# Editing a nanobody against a polysaccharide biosynthesis domain-containing protein

The target is a chordate polysaccharide biosynthesis domain-containing protein, or possibly one domain of it.

Target sequence: MDPNSLGNDRTIEVSWAMKASDEAEMHYNLITSVDPSQLQLSKEDQLIYTQFRKSFPELDIGNLQEADLKSPSAKENWRKFCRKFDGVIDDFNYGTLLRLDPLIEYAESNTVFATRIQFLAVEIARNKEGLTTKLYQAVKNKRLQNEDINQLSDATKEISVTS

Starting nanobody, numbered sequentially rather than by an antibody scheme: QVQLVESGGGLVQAGGSLRLSCAASGSLSSYRHMGWYRQAPGKERELVAAIHIGLNLTYYADSVKGRFTISRDNAKNTVYLQMNSLKPEDTAVYYCAAILRYSDPQYWGQGTQVTVSS

Co-folded model of the target and the binder:
């Protein structure tokens, strides 16, 4: 076996995972900073969404399970779906990260590897069906609460200063 | 400017454990990952483990999965590598790295020697 091939394969695999993590962070920052109902994730969002719900009318994207992507029947259904976008979406089979629960951040227990088209299909649908807005509002409310606590802390520091 | 200082290396018998530490100083706000690399004599430096600073995600080389654990203490700006069930093949100089986006290491520590005797 070629040592450069093994090293390149391992290095490429880890490099893809780390790049996917960087892209996941950018996606998370976007959906928590801007109202997701106004977001477009691709030039073909409406086409992707329409075809997604045609192919997966009952998939629970609010409580996604790894088996919904990785079981033998799921893999076959996703393969059929993904073929529709060959030549339509650049890098449609590129590896990325997908959250299982749309109300929780990217974390080890809430993350699965997916293809780019799987990511787009699920996250576009989450945006259009109002699930991502719940995350956006929860994070926004948390930020406002932290600002209130910081203002109280600053006032406490001023009171405790003795002259 | 970023400085990385590794510690915790040493000599240990096969089956033993070591914990490496990497203390980071300087401006780290632009780095997305921190990681551990190792280099055995006559071999290329290889990634061992990495952790995403902004997410709770970790990555491991296949050769260390289940035996090594990377973790981070944000308050101390320190990254750890817990190495269990050590094998002679783990003998190397271990380097801490700060990794910019797209997985390109930009800063390296000076390294700490780990030697596993049979």
């Amino acid at each position: 076996m070629d040592p450069n091939s093994l090293g390149n394969d391992r290095t490429i695999e880890v490099s893809w995972a780390m790049k996917a993590s960087d892209e996941a962070e950018m996606h998370y920052n976007l959906i928590t900073s801007v109202d997701p109902s106004q977001l477009q994730l691709s030039k073909e969002d409406q086409l992707i969404y329409t075809q997604f719900r045609k192919s997966f009318p009952e998939l629970d994207i609010g409580n996604l399970q790894e088996a919904d992507l990785k079981s033998p029947s799921a893999k076959e259904n996703w393969r059929k779906f993904c073929r529709k976008f060959d030549g339509v979406i650049d890098d449609f089979n590129y590896g990325t990260l997908l959250r299982l629960d749309p109300l929780i951040e990217y974390a080890e227990s809430n993350t699965v590897f997916a293809t780019r088209i799987q990511f787009l299909a699920v996250e576009i649908a989450r945006n259009k069906e109002g699930l991502t807005t719940k995350l956006y509002q929860a994070v926004k409310n948390k930020r406002l609460q932290n600002e209130d606590i910081n203002q109280l802390s600053d006032a406490t520091k001023e009171i405790s200063v003795t002259s | 400017q970023v400085q990385l200082v590794e510690s915790g290396g040493g000599l240990v018998q096969a089956g033993g454990s070591l914990r490496l530490s990497c203390a980071a100083s300087g401006s780290l706000s632009s780095y997305r990952h921190m990681g551990w690399y190792r280099q055995a004599p006559g071999k290329e430096r290889e990634l061992v483990a990495a952790i995403h600073i902004g997410l709770n995600l970790t990555y491991y080389a296949d050769s260390v999965k289940g035996r090594f654990t990377i973790s981070r203490d944000n308050a101390k700006n320190t990254v750890y590598l817990q190495m269990n069930s050590l094998k002679p093949e783990d003998t190397a100089v271990y380097y801490c790295a700060a990794i910019l986006r797209y997985s390109d290491p930009q800063y390296w520590g000076q390294g700490t020697q780990v030697t596993v005797s049979s």

All structures and outcomes here are computed predictions about the interface, not measurements.

## D104K

D104K is predicted to make little difference, so the starting design remains the incumbent, the best so far and the base for the next mutant. Neither aspartate nor lysine at this CDR3 position keeps a contact with the target, which probably explains why reversing the charge is tolerated.

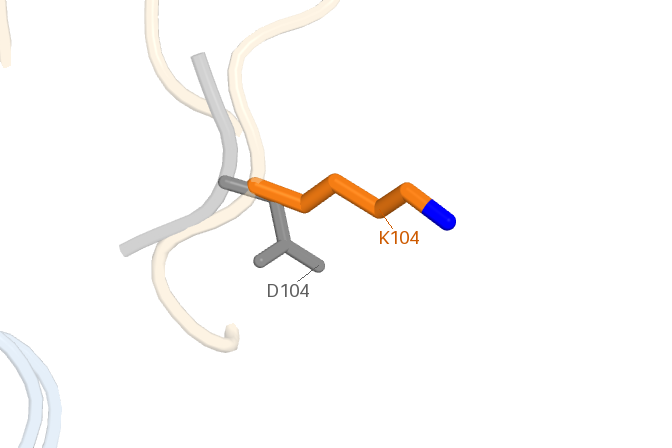
D104K is shown with the old side chain gray and the new one orange; target residues, blue in other close-ups, are too distant to appear. Dashes in these pictures mark polar contacts in a single prediction; the text goes by what most predictions agree on, which may be fewer bonds.

## H52N and P105R

H52N with P105R comes out ahead in the prediction and becomes the incumbent. In CDR2, H52 lay against target S21 and E25 and hydrogen-bonded to D22 and the S21 backbone. The smaller asparagine keeps that backbone bond and bonds to the S21 and E25 side chains, so its amide seems well suited to this polar patch. R105, in CDR3, only grazes target D9.

The binder also shifts. Its R32 moves its salt bridge from target E25 to D22, and its H33 gains a hydrogen bond and packing with D22. Binder Y59 loses its bond to target S21, and binder I99 leaves target M18. Neither edit can be credited alone.

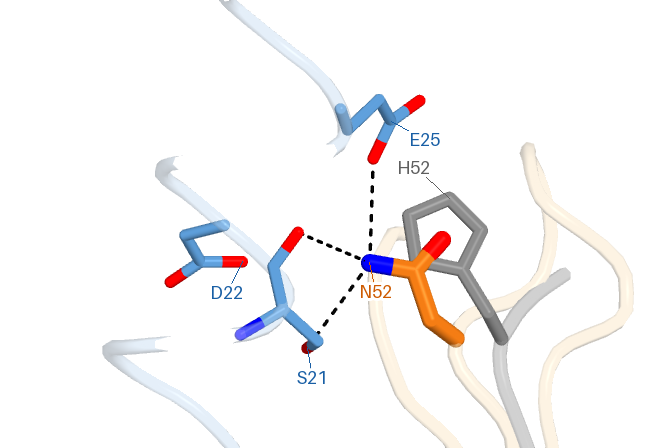
H52N appears with target S21, D22 and E25, the old binder overlaid on the new pose.

## G54H and Y107K

Together, G54H and Y107K are predicted to be harmful. CDR2 position 54 only brushes target E25 with either residue, and CDR3 position 107 has no lasting contact before or after. The pose shifts, but the contacts do not explain the loss.

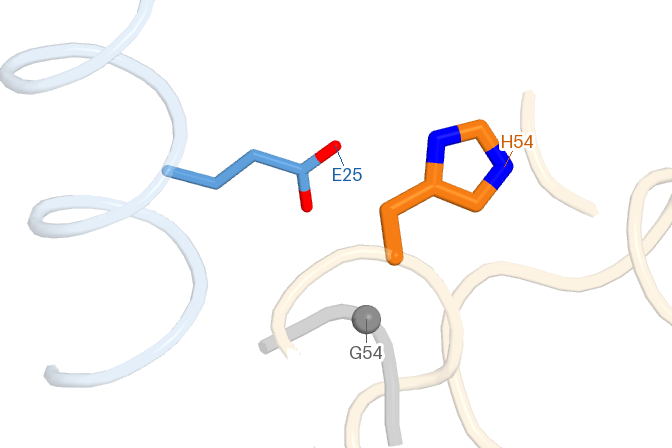
G54H is shown beside target E25.

## G54D and R101E

The mutant carrying G54D and R101E comes out behind in the prediction. In the incumbent, R101 of CDR3 forms a salt bridge with target E25. Glutamate there holds no contact, and the binder adopts a different pose, in which its D54 pairs with target K75. Adding negative charge near the target's acidic D22 and E25 may disfavor the earlier arrangement.

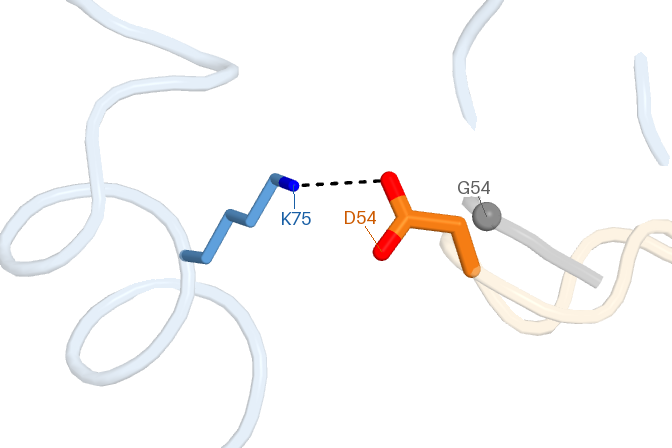
G54D appears with target K75, the old binder overlaid on the new pose.

## R32Y and N52G

R32Y plus N52G is predicted to be very harmful. The edits remove the CDR1 arginine that pairs with target D22 and the CDR2 amide that bonds to target S21 and E25. The mutant cannot be placed reliably, plausibly because so much of this polar network is gone, though the blame cannot be divided.

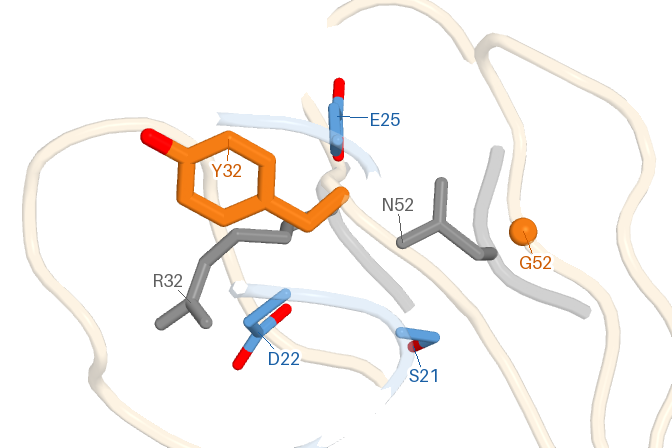
N52G and R32Y are overlaid on the earlier design's pose, with target S21, D22 and E25.

## H33S and T58K

With H33S and T58K, the design falls far behind in the prediction. Serine in CDR1 keeps a hydrogen bond to target D22 but loses the histidine ring's packing against M18 and D22. In CDR2, lysine rests against target E108 without forming a salt bridge, replacing threonine's hydrogen bond.

As the pose shifts, binder A50 meets target M18 in place of binder Y59, and binder N52 loses its bond to the target's S21 side chain. The missing ring is a plausible cause, but is not tested alone.

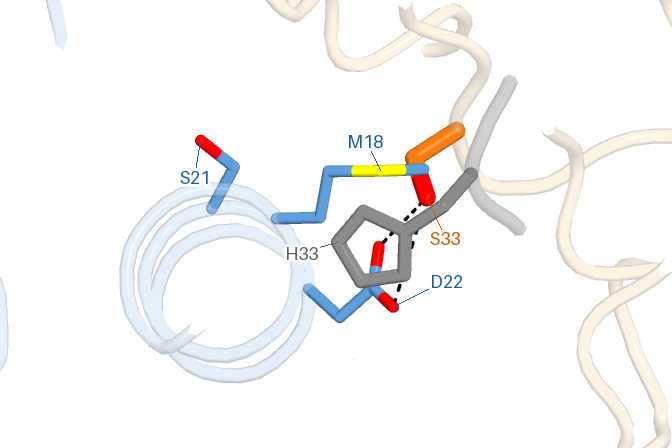
H33S is shown with target M18, S21 and D22.

## H33I and T58K

Pairing H33I with T58K is also predicted to do great harm, and no dependable pose emerges. Isoleucine offers hydrophobic bulk, but its side chain cannot hydrogen-bond to target D22. Histidine may suit this position because it both packs and bonds. Both H33 mutants carry T58K, however, so the lysine could be responsible too.

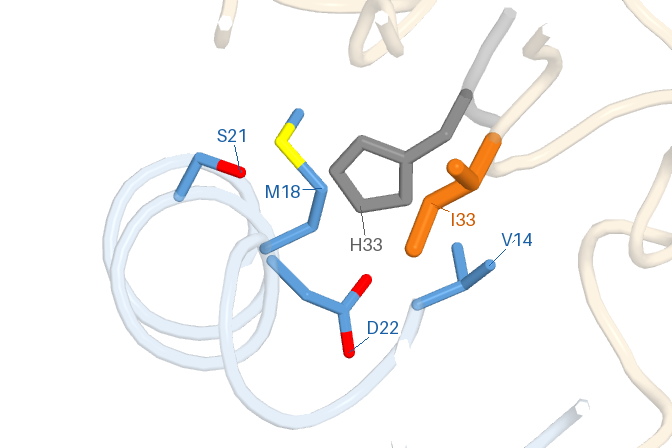
H33I is shown with target V14, M18, S21 and D22.

## T58A

T58A is predicted to be helpful and is carried forward. Threonine's hydrogen bond to target E108 gives way to a glancing contact, which does not explain the gain. In general, a hydrogen bond can be worth little when both partners must give up water to form it.

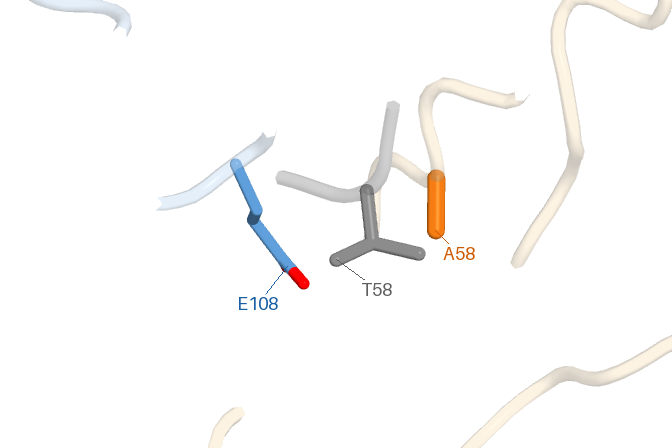
T58A is shown beside target E108.

## R32E and L57V

R32E with L57V lands far behind the new incumbent in the prediction, without a trustworthy pose. Glutamate puts a negative charge where arginine paired with target D22, while valine shortens the CDR2 side chain that lay against target A107 and E108. Repulsion and lost reach could both contribute.

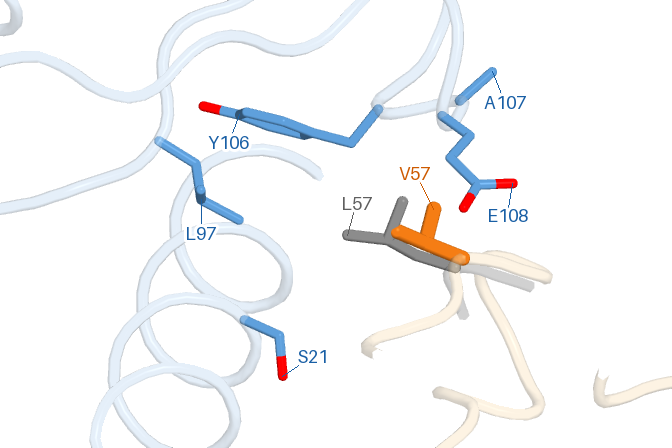
L57V is overlaid on the earlier design's pose, with target S21, L97, Y106, A107 and E108.

## A58H and R101Y

The prediction puts A58H with R101Y far behind. Histidine packs against target E108 and bonds to it through both backbone and side chain. Tyrosine replaces the salt bridge to target E25 with a hydrogen bond and packing. The binder shifts, its Y59 gaining contact with target S21 while its N52 loses the bond to the S21 backbone. The new contacts look favorable, so the cost may lie in disturbing N52.

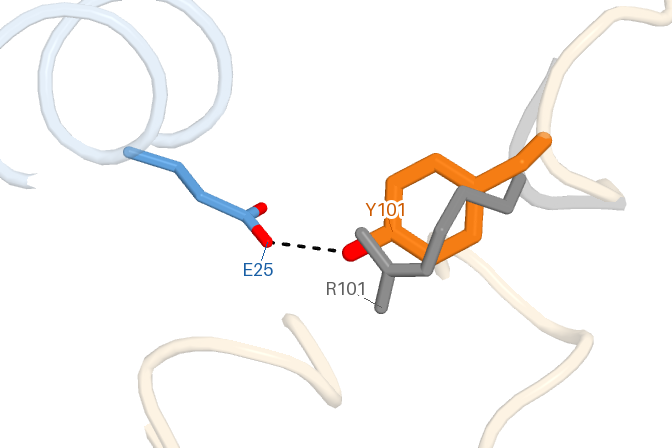
R101Y appears with target E25, the old binder overlaid on the new pose.

## L57W and Y59A

L57W and Y59A together are predicted to be helpful, and this mutant takes over as the incumbent. Leucine reached only target A107 and E108. Tryptophan also covers A17, S21 and L97 and hydrogen-bonds to T111. Nearby in CDR2, alanine gives up tyrosine's packing against target A17 and M18.

The pose adjusts, bringing binder A50 against target M18 and letting binder N52 bond to target D22. Shrinking residue 59 may make room for the broad indole ring, though neither edit is tested alone.

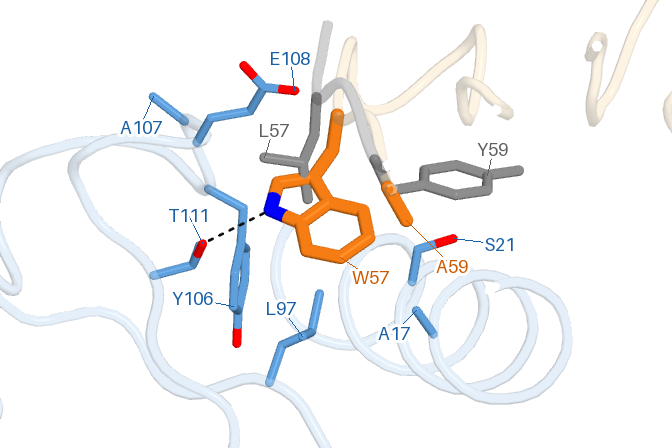
L57W and Y59A are shown with target A17, S21, L97, Y106, A107, E108 and T111.

## R101S

R101S is predicted to be harmless but no improvement, so the incumbent keeps its arginine. The salt bridge to target E25 disappears, while binder W57 picks up contact with target F113. That bridge appears dispensable here, suggesting that the earlier R101 mutants suffered from more than its loss.

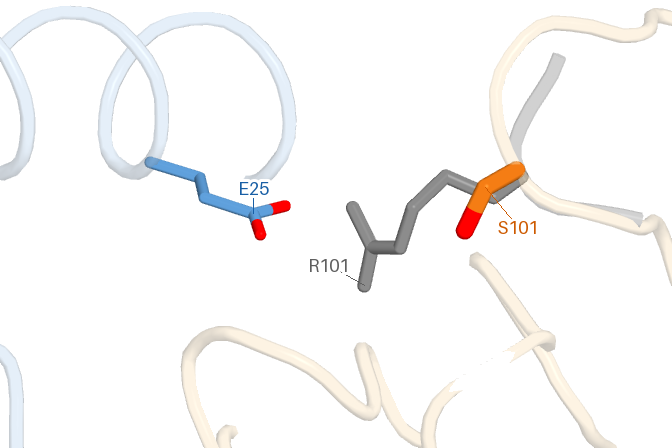
R101S is shown beside target E25.

## I51V and L55R

Combining I51V and L55R is predicted to be severely harmful, and the binder finds no reliable placement. Within CDR2, I51 only skimmed target M18, whereas L55 nestled against target S21, A24, E25 and Y106. A long, charged arginine probably fits that site poorly despite the nearby acid, although I51V may contribute.

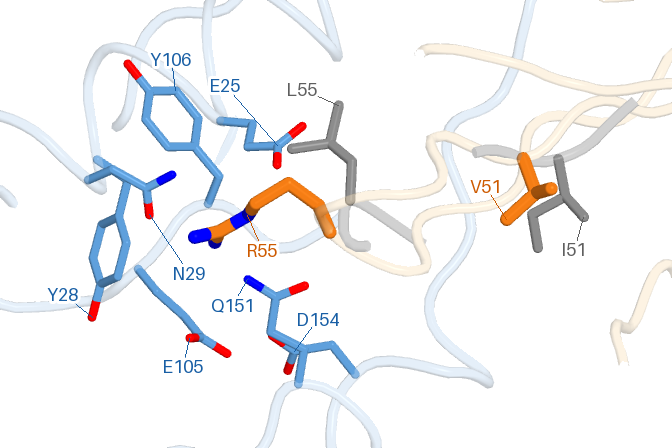
L55R and I51V are shown with target E25, Y28, N29, E105, Y106, Q151 and D154.

## L55G

On its own, L55G comes out far behind in the prediction. Glycine removes the side chain that filled the space between the target's S21–E25 stretch of helix and its loop residue Y106, and the pose becomes uncertain. This isolates L55 as important, probably for its hydrophobic packing, though glycine may also loosen the loop.

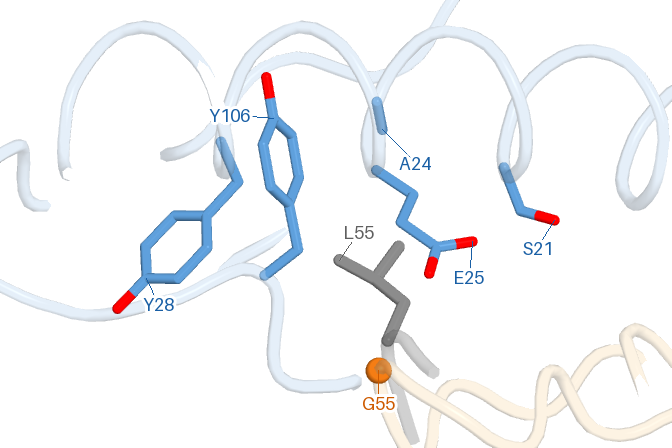
L55G is overlaid on the earlier design's pose, with target S21, A24, E25, Y28 and Y106.

## R32E and W57Y

R32E with W57Y is predicted to be strongly harmful. Binder E32 sits close to target D22, turning an attractive pair into like charges. Tyrosine still packs against the target, at M18, S21, L97, E108 and T111, but loses A17, A107 and the hydrogen bond to T111. Repulsion fits both R32E mutants, yet the smaller ring may cost something too.

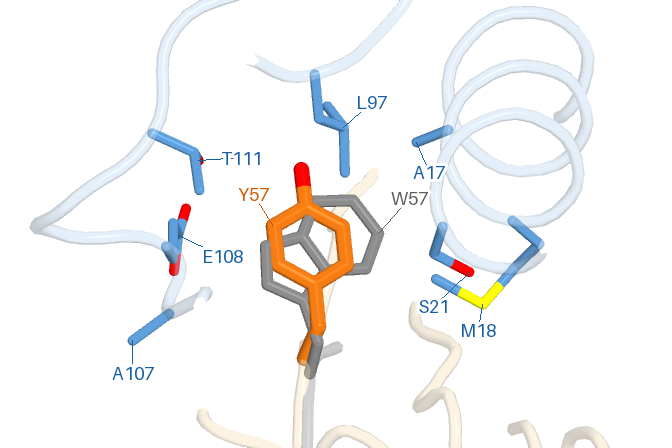
W57Y is shown with target A17, M18, S21, L97, A107, E108 and T111.

## N52T

The single edit N52T leaves the design far behind in the prediction. Asparagine bonded to the target's S21 backbone and to the side chains of S21, D22 and E25; threonine scarcely reaches S21. Polarity alone seems insufficient, as a short, branched hydroxyl side chain lacks the amide's reach and geometry.

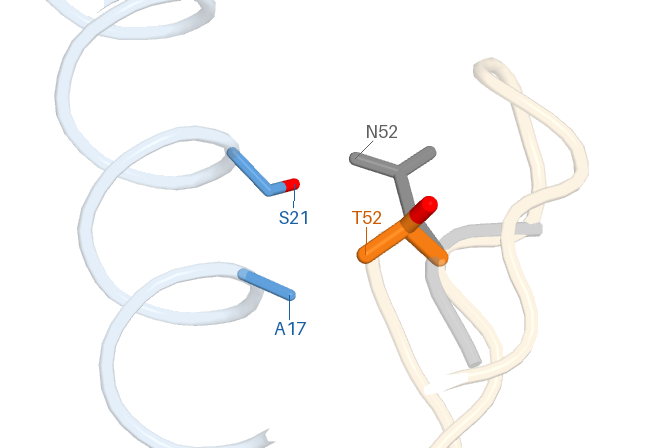
N52T appears with target A17 and S21, the old binder overlaid on the new pose.

## R32G and R101F

R32G alongside R101F is predicted to be very harmful, with no convincing pose. The edits remove the arginines that paired with target D22 and E25. Because R101S was tolerated, losing R32 is the likelier cause, although a bulky phenylalanine could bring its own penalty.

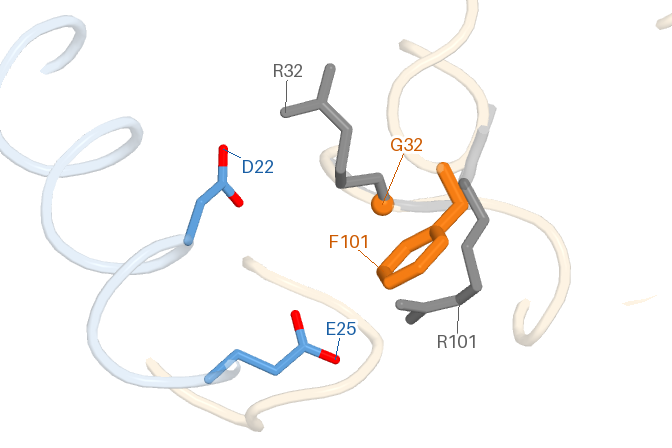
R101F and R32G are overlaid on the earlier design's pose, with target D22 and E25.

## The final design and what the target wants

The best design carries H52N, L57W, T58A, Y59A and P105R. It comes out far ahead of the start in the prediction, with a confidently modelled interface.

Final sequence: QVQLVESGGGLVQAGGSLRLSCAASGSLSSYRHMGWYRQAPGKERELVAAINIGLNWAAYADSVKGRFTISRDNAKNTVYLQMNSLKPEDTAVYYCAAILRYSDRQYWGQGTQVTVSS

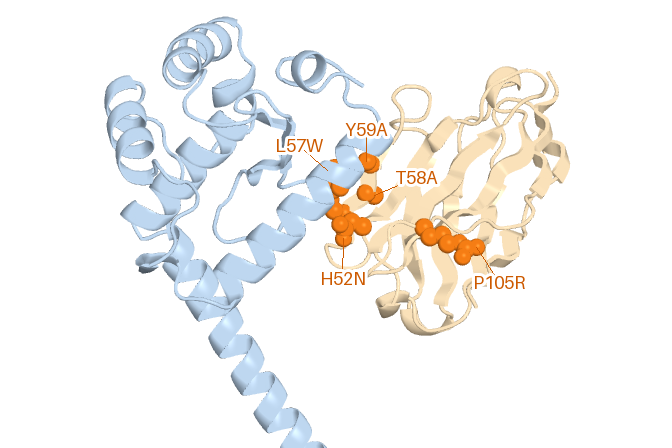
The final complex shows the target in pale blue and the binder in pale orange, with side chains that differ from the start as orange spheres.

The predictions favor a binder that meets the target's polar, acidic patch at S21, D22 and E25 with well-matched partners. That means asparagine at binder position 52 for hydrogen bonds, a positive arginine at 32 for target D22, and histidine at 33 to bond to D22 while covering target M18. The evidence is direct for N52, but comes only from paired edits for R32 and H33.

Beside this patch, they favor hydrophobic packing from CDR2: leucine at 55 against target A24 and Y106, and tryptophan at 57 reaching target A17, L97 and T111, accompanied by small residues at 58 and 59. Binder L47, A50 and D62 add untested contacts with target V14, M18 and T11, respectively.

The predictions disfavor stripping away L55 or replacing the N52 amide. Paired edits also argue against acidic residues facing target D22 and E25, and against larger side chains at binder position 58. Binder positions 101 and 104 tolerate serine and lysine, respectively, and extra contacts alone do not guarantee better predicted binding.